Student: The binder covers a patch of helices, strands and loops on a restriction endonuclease from Acinetobacter. What holds it there?

Target: MNEVYECTDLEDRITLLKNIDNVDTDNYLVDEQKDYHEYESIVSNMFEILGWDTLITPKSGDQGADIIIEKYNMKFVVQCKLYSQPVGNKAVQEVIAAKGFYEAFGAIVVTNNDYTKSARQLAESHSVILLHDSQIFEWNNIFDES

Starting minibinder: MSKEELKKILKELDEIREILSKLISKAMWERGKNPEAIKPILKELIKTAKAVNKAYDEVKKALAQ

Backbone model:
């Protein structure tokens, strides 16, 4: 029996969103490797709750995407970066390659942190969407309202 | 229509998809600066992308038969 918490109900989602908005390194000690695996699942669940078909990519065939999402015949490759330092060019380069490999409509990086100036410049020139994880719901609403 | 013509249409639709992806990404970048002006533009771009993707899928289906 899987007793992995199905506490992905409204209370858990509200708590998660508040914690993401309120993350402070002084008040928060987290095992970075454990949290990275949970982070991919959390981000994937956010998209799934919003109605996207989601697939976490296999580790043994990593082509630069952690998650593939699809809605309205628009496939996006997603790279997740949990806080350890500002997200740089490497994440953007990886998701560009993943977009080509998966023949996706677009590419997204999601992080709990900021992006370097060079990452933003590279993303803009290659049409990569940069999101903070708190922006996922707003980003989705743009698609649903169109 | 011949397979050659369908392949050409598919390639041209793919170029349109790339342009729309760039425009949508650019509008997403700009929305923080001027959300009132950008939001309706972004909505129309996404609506257009949905329509082009349907056409793309139909051409792919025709090629696969």
């Amino acid at each position: 029996m899987n007793e992995v918490y199905e506490c992905t109900d409204l209370e858990d989602r509200i708590t998660l969103l508040k914690n993401i908005d309120n993350v402070d390194t002084d008040n928060y000690l987290v095992d970075e490797q454990k949290d990275y695996h949970e982070y991919e699942s959390i981000v994937s669940n956010m998209f799934e709750i919003l109605g996207w078909d989601t697939l976490i990519t296999p580790k043994s065939g990593d082509q630069g995407a952690d998650i593939i999402i699809e809605k309205y015949n628009m496939k996006f490759v997603v790279q997740c970066k949990l806080y350890s330092q500002p997200v740089g060019n490497k994440a953007v380069q990886e998701v560009i390659a993943a977009k080509g490999f998966y023949e996706a409509f677009g590419a997204i990086v999601v992080t709990n942190n900021d992006y370097t100036k060079s990452a933003r410049q590279l993303a803009e020139s290659h049409s990569v969407i940069l999101l903070h994880d708190s922006q996922i719901f707003e980003w989705n609403n743009i698609f649903d309202e169109s | 229509m011949s397979k050659e013509e369908l392949k050409k249409i598919l390639k041209e639709l793919d170029e349109i998809r790339e342009i729309l992806s760039k425009l949508i990404s650019k509008a997403m970048w700009e929305r923080g600066k001027n959300p009132e002006a950008i939001k309706p533009i972004l909505k129309e771009l996404i609506k257009t992308a949905k329509a082009v993707n349907k056409a793309y899928d139909e051409v792919k289906k025709a090629l696969a038969q």

Tutor: Its two helices meet a hydrophobic surface with a polar rim. Helix 1 lies against target F105 and S127, helix 2 against I142, F143 and the loop around N73. All structures and outcomes here are computed, not measured in an assay.

Student: What do the binder mutations I24K, R31H, I46V and A49V do?

Tutor: This candidate scores far below the start, with no reliable pose. Binder I24 rested on target F105, and I46 on target I142, F143 and S146, while the other two made only glancing contact. Adding charge and trimming hydrophobic bulk may both hurt.

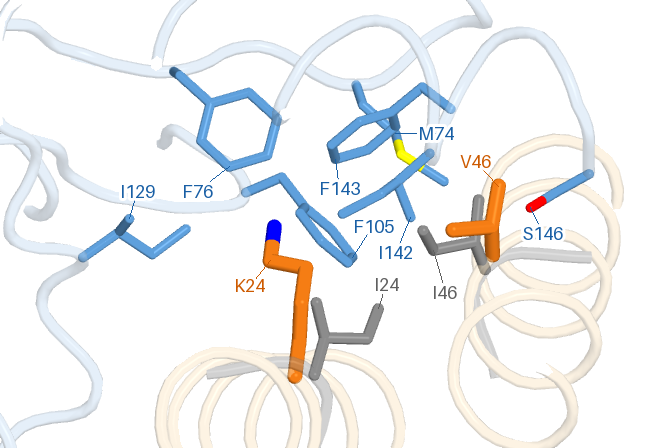
I46V and I24K overlaid on the earlier pose, with old side chains gray, new ones orange, and target residues including F105 and F143 blue. The close-ups each come from a single predicted structure, whose polar contacts are dashed; only those that persist from model to model count as bonds in the text.

Student: What about S21A with I46T?

Tutor: The pair is predicted to be strongly deleterious, and its placement is uncertain. Alanine cannot make serine's side-chain hydrogen bond to the target F105 backbone, and threonine brings a hydroxyl to a hydrophobic contact. Either could be responsible.

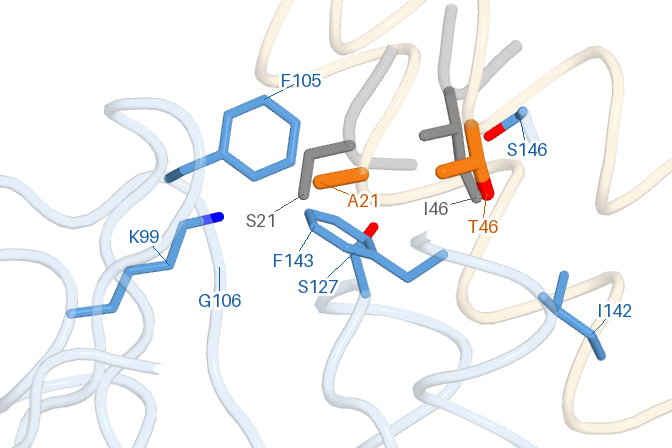
I46T and S21A with target F105, I142 and F143.

Student: And N53A alone?

Tutor: It is predicted to improve binding and becomes the running best. On helix 2, asparagine only grazed target Y72, N73 and M74, whereas alanine settles against N73. A small, helix-favoring residue probably fits more comfortably.

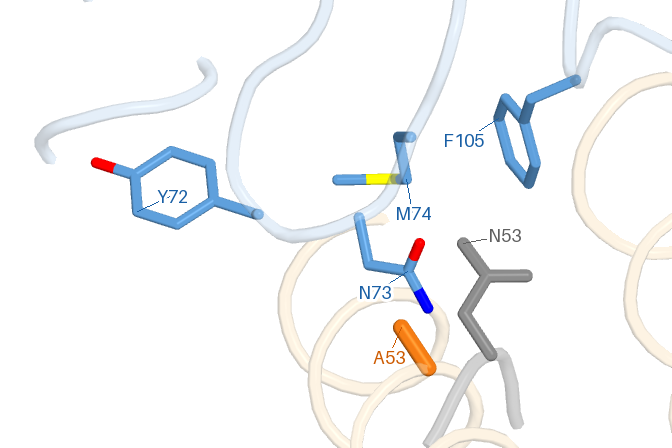
N53A beside target Y72, N73 and M74.

Student: How do S21W and S25T fare?

Tutor: They score above the running best and are both kept. Tryptophan trades serine's hydrogen bond for one to the target S127 backbone, and reaches beyond F105 to F76, G106, I129 and F143. Threonine still bonds to target S127 and adds packing against I129. Fuller hydrophobic coverage plausibly outweighs binder I24 losing target F105.

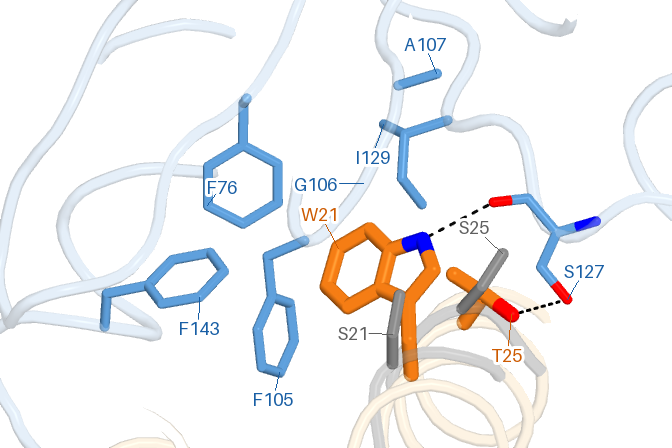
S21W and S25T with target F76, F105, S127 and I129.

Student: What happens with K43L and D57N?

Tutor: They give a better predicted binder and carry forward. Lysine met only target S146, while leucine also covers I142 and E145. Asparagine removes a negative charge near target E70 and adds a hydrogen bond to the N73 backbone. Either may help. Meanwhile, binder K39 gains a salt bridge to target E145, and binder E18 loses its bridge to target K99.

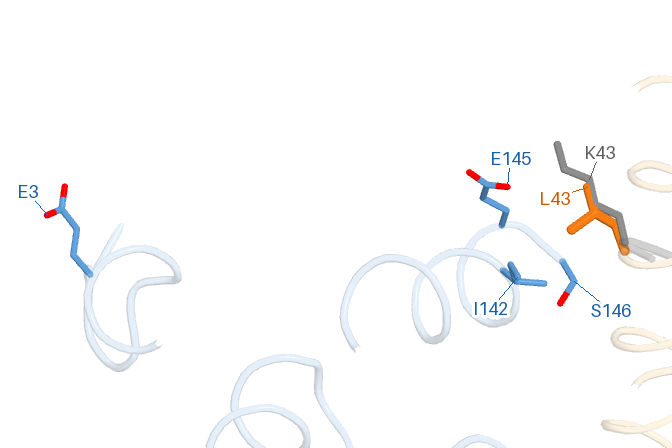
K43L near target I142, E145 and S146.

Student: What does K54L do?

Tutor: It is predicted to be neutral and is not kept. Both side chains lean on target N73, suggesting that this contact needs no positive charge.

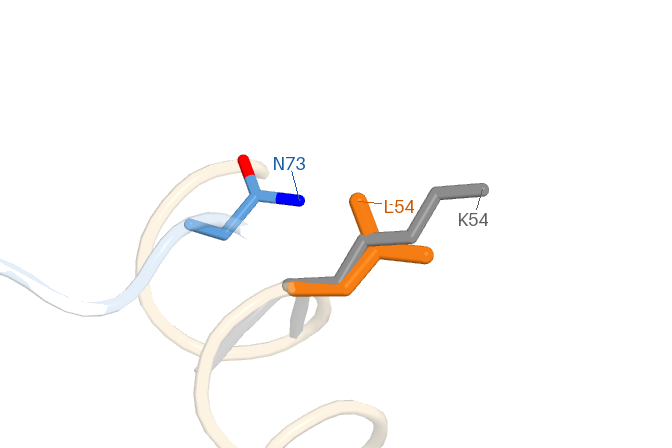
K54L beside target N73.

Student: And K54E, at the same position?

Tutor: That is predicted to impair binding, so lysine stays. Glutamate hardly reaches target N73, binder A53 loses target F105, and binder N57 loses its backbone hydrogen bond. Glutamate may offer too little nonpolar surface compared with lysine or leucine.

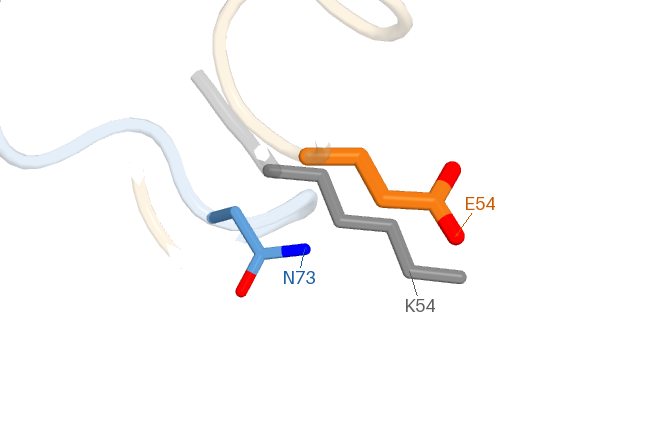
K54E beside target N73.

Student: How about W21T, W29H, A53M and K54L?

Tutor: This candidate is a far poorer predicted binder, without a dependable pose. Threonine cannot span the patch under binder W21, histidine replaces a larger ring on target A123 and E124, and methionine may crowd alanine's spot. Only K54L has a separate result, and it is neutral.

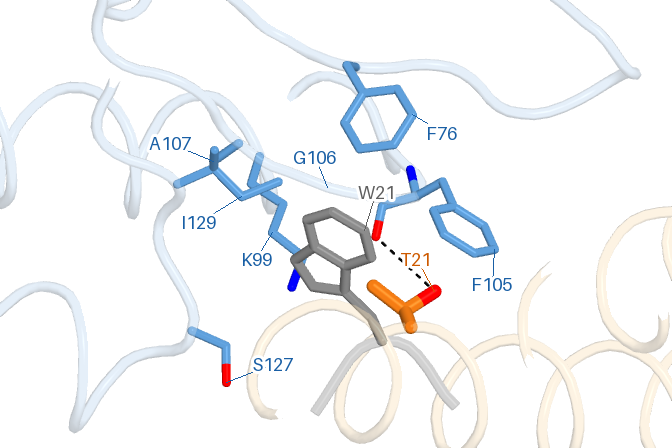
W21T with target F76, F105 and I129.

Student: What of W21Y, K22L, L43F and K50Q?

Tutor: They score below the running best. Tyrosine retains target F105 but loses F76 and I129. Phenylalanine contacts only target S146, and glutamine gives up lysine's hydrogen bonds to target F143 and S146. Binder position 22 stays peripheral, so the other three look likelier causes.

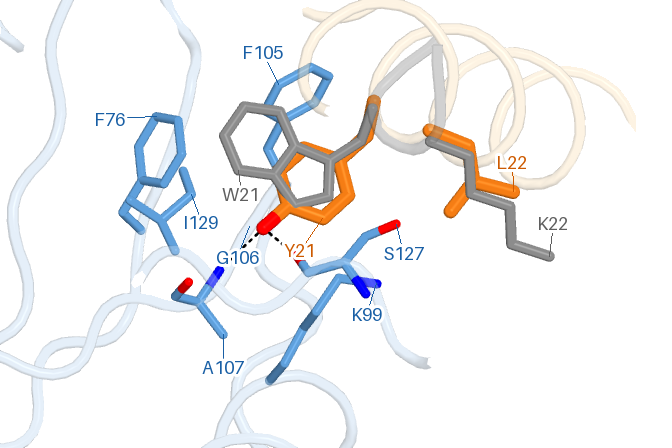
W21Y and K22L with target K99, F105 and S127.

Student: And K22G?

Tutor: Predicted binding is essentially unchanged, and the running best stands. Lysine and glycine both merely brush target S127, so there seems little contact to lose.

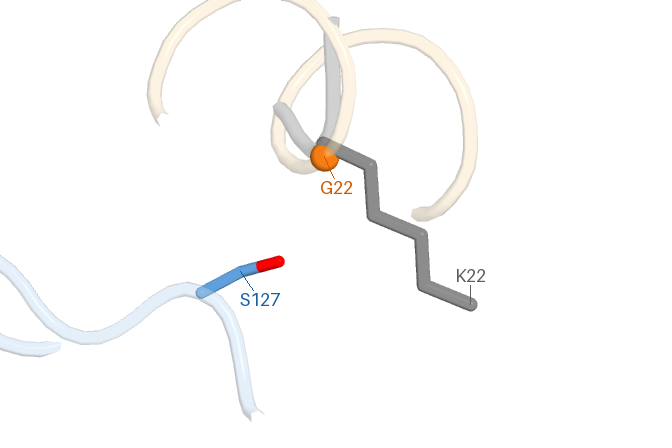
K22G near target S127.

Student: What comes of K39S with K50R?

Tutor: The pair is predicted to be deleterious. Serine drops the salt bridge to target E145, and arginine keeps most of lysine's contacts but loses the target S146 backbone bond. Binder R31 also loses its bridge to target E138, and binder L43 its packing on target I142. The hold on the target's C-terminal region appears to loosen.

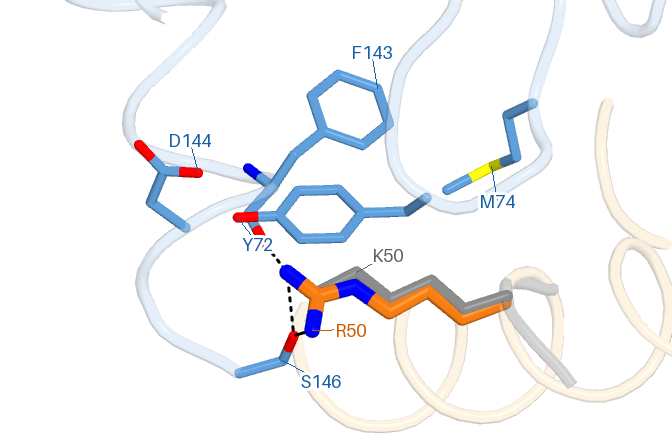
K50R with target Y72, F143 and S146.

Student: How do R17W and W21I compare?

Tutor: They fall far below the running best, and no trustworthy pose emerges. Arginine bonded to the target E103 backbone and lay against F105. Losing that bond could matter, as could replacing binder W21's broad ring with a smaller, branched side chain.

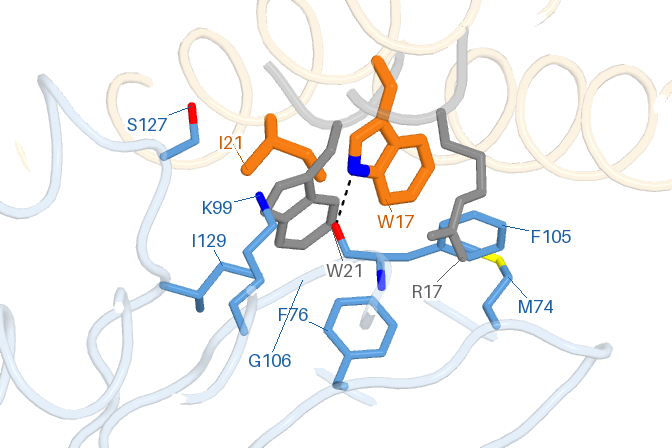
W21I and R17W with target F76, F105 and I129.

Student: What about L43I, I46Q, A49L and N57Y?

Tutor: They are predicted to impair binding severely, leaving the pose unresolved. Glutamine puts a polar group where isoleucine met target I142 and F143, leucine may crowd target F105, and tyrosine removes the amide that bonded to target N73. Their effects, and that of L43I, cannot be separated.

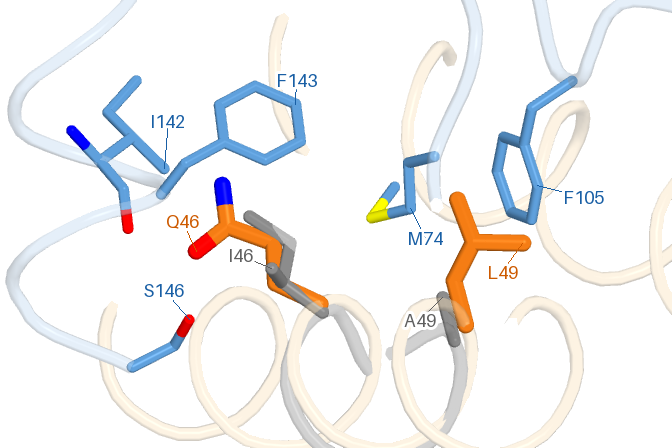
I46Q and A49L overlaid on the earlier pose, with target F105, I142 and F143.

Student: And I16E, K22R, W29Y and Y56W?

Tutor: This set is predicted to be beneficial and becomes the running best. Binder Y29 gives up target A123, keeps E124 and gains a hydrogen bond to the V128 backbone. Binder W56 rests against target E103, which tyrosine only skimmed. These are plausible contributors, since binder E16 and R22 make little or no contact.

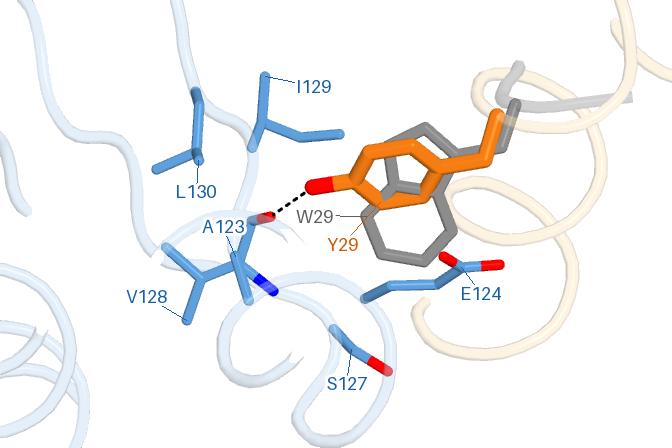
W29Y with target A123, E124 and V128.

Student: What do K7E and A37K change?

Tutor: They are predicted to be neutral and are not adopted. Neither position steadily contacts the target, before or after.

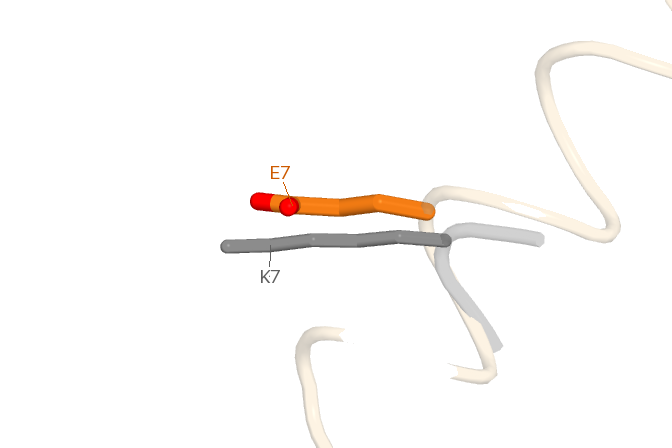
K7E, with no target residue close enough to draw.

Student: And K39R with A49M?

Tutor: That makes a much poorer predicted binder. Arginine preserves the bridge to target E145, and methionine adds target M74 to alanine's contact with F105. However, binder R17, M28 and A53 lose interactions with target E103, F143 and F105, respectively. The bulkier methionine may wedge the surfaces apart, though no candidate isolates it.

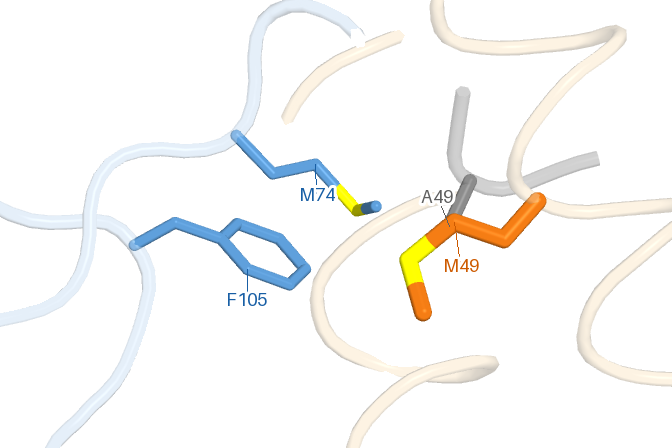
A49M beside target M74 and F105.

Student: Which design is best overall?

Tutor: The one combining I16E, S21W, K22R, S25T, W29Y, K43L, N53A, Y56W and D57N. It scores far above the start, with a confidently predicted interface.

Its sequence: MSKEELKKILKELDEEREILWRLITKAMYERGKNPEAIKPILLELIKTAKAVAKAWNEVKKALAQ

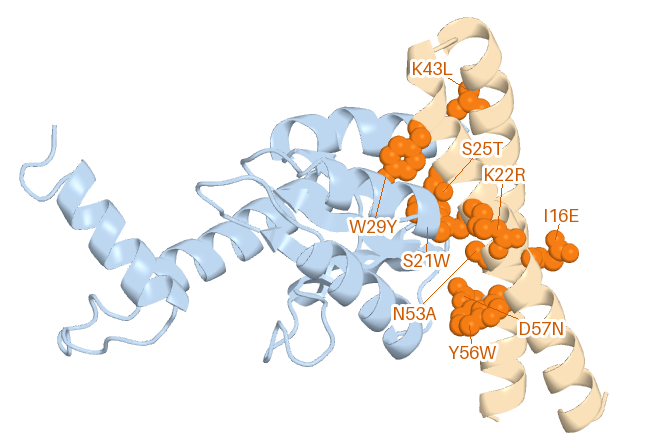
The final complex, with the target pale blue, the binder pale orange and side chains that differ from the start as orange spheres.

Student: So what does this target want from a binder?

Tutor: The predictions favor a large aromatic at binder position 21, with tryptophan covering target F76, F105 and I129. Hydrophobic binder M28, L42, L43 and I46 cover the area around target I142, while small A49 and A53 sit close to target F105.

Around that core, they favor hydrogen bonds from binder R17, T25, Y29, K50 and N57, often to target backbone, and positive binder R31, K39 and K60 facing target E138, E145 and E103. The bridge from binder E18 to target K99 seems less decisive, since it also returns in neutral and poorer candidates.

They argue against glutamate at binder position 54 and, less certainly because the mutations came in groups, against replacing W21, making position 46 smaller or polar, or enlarging position 49.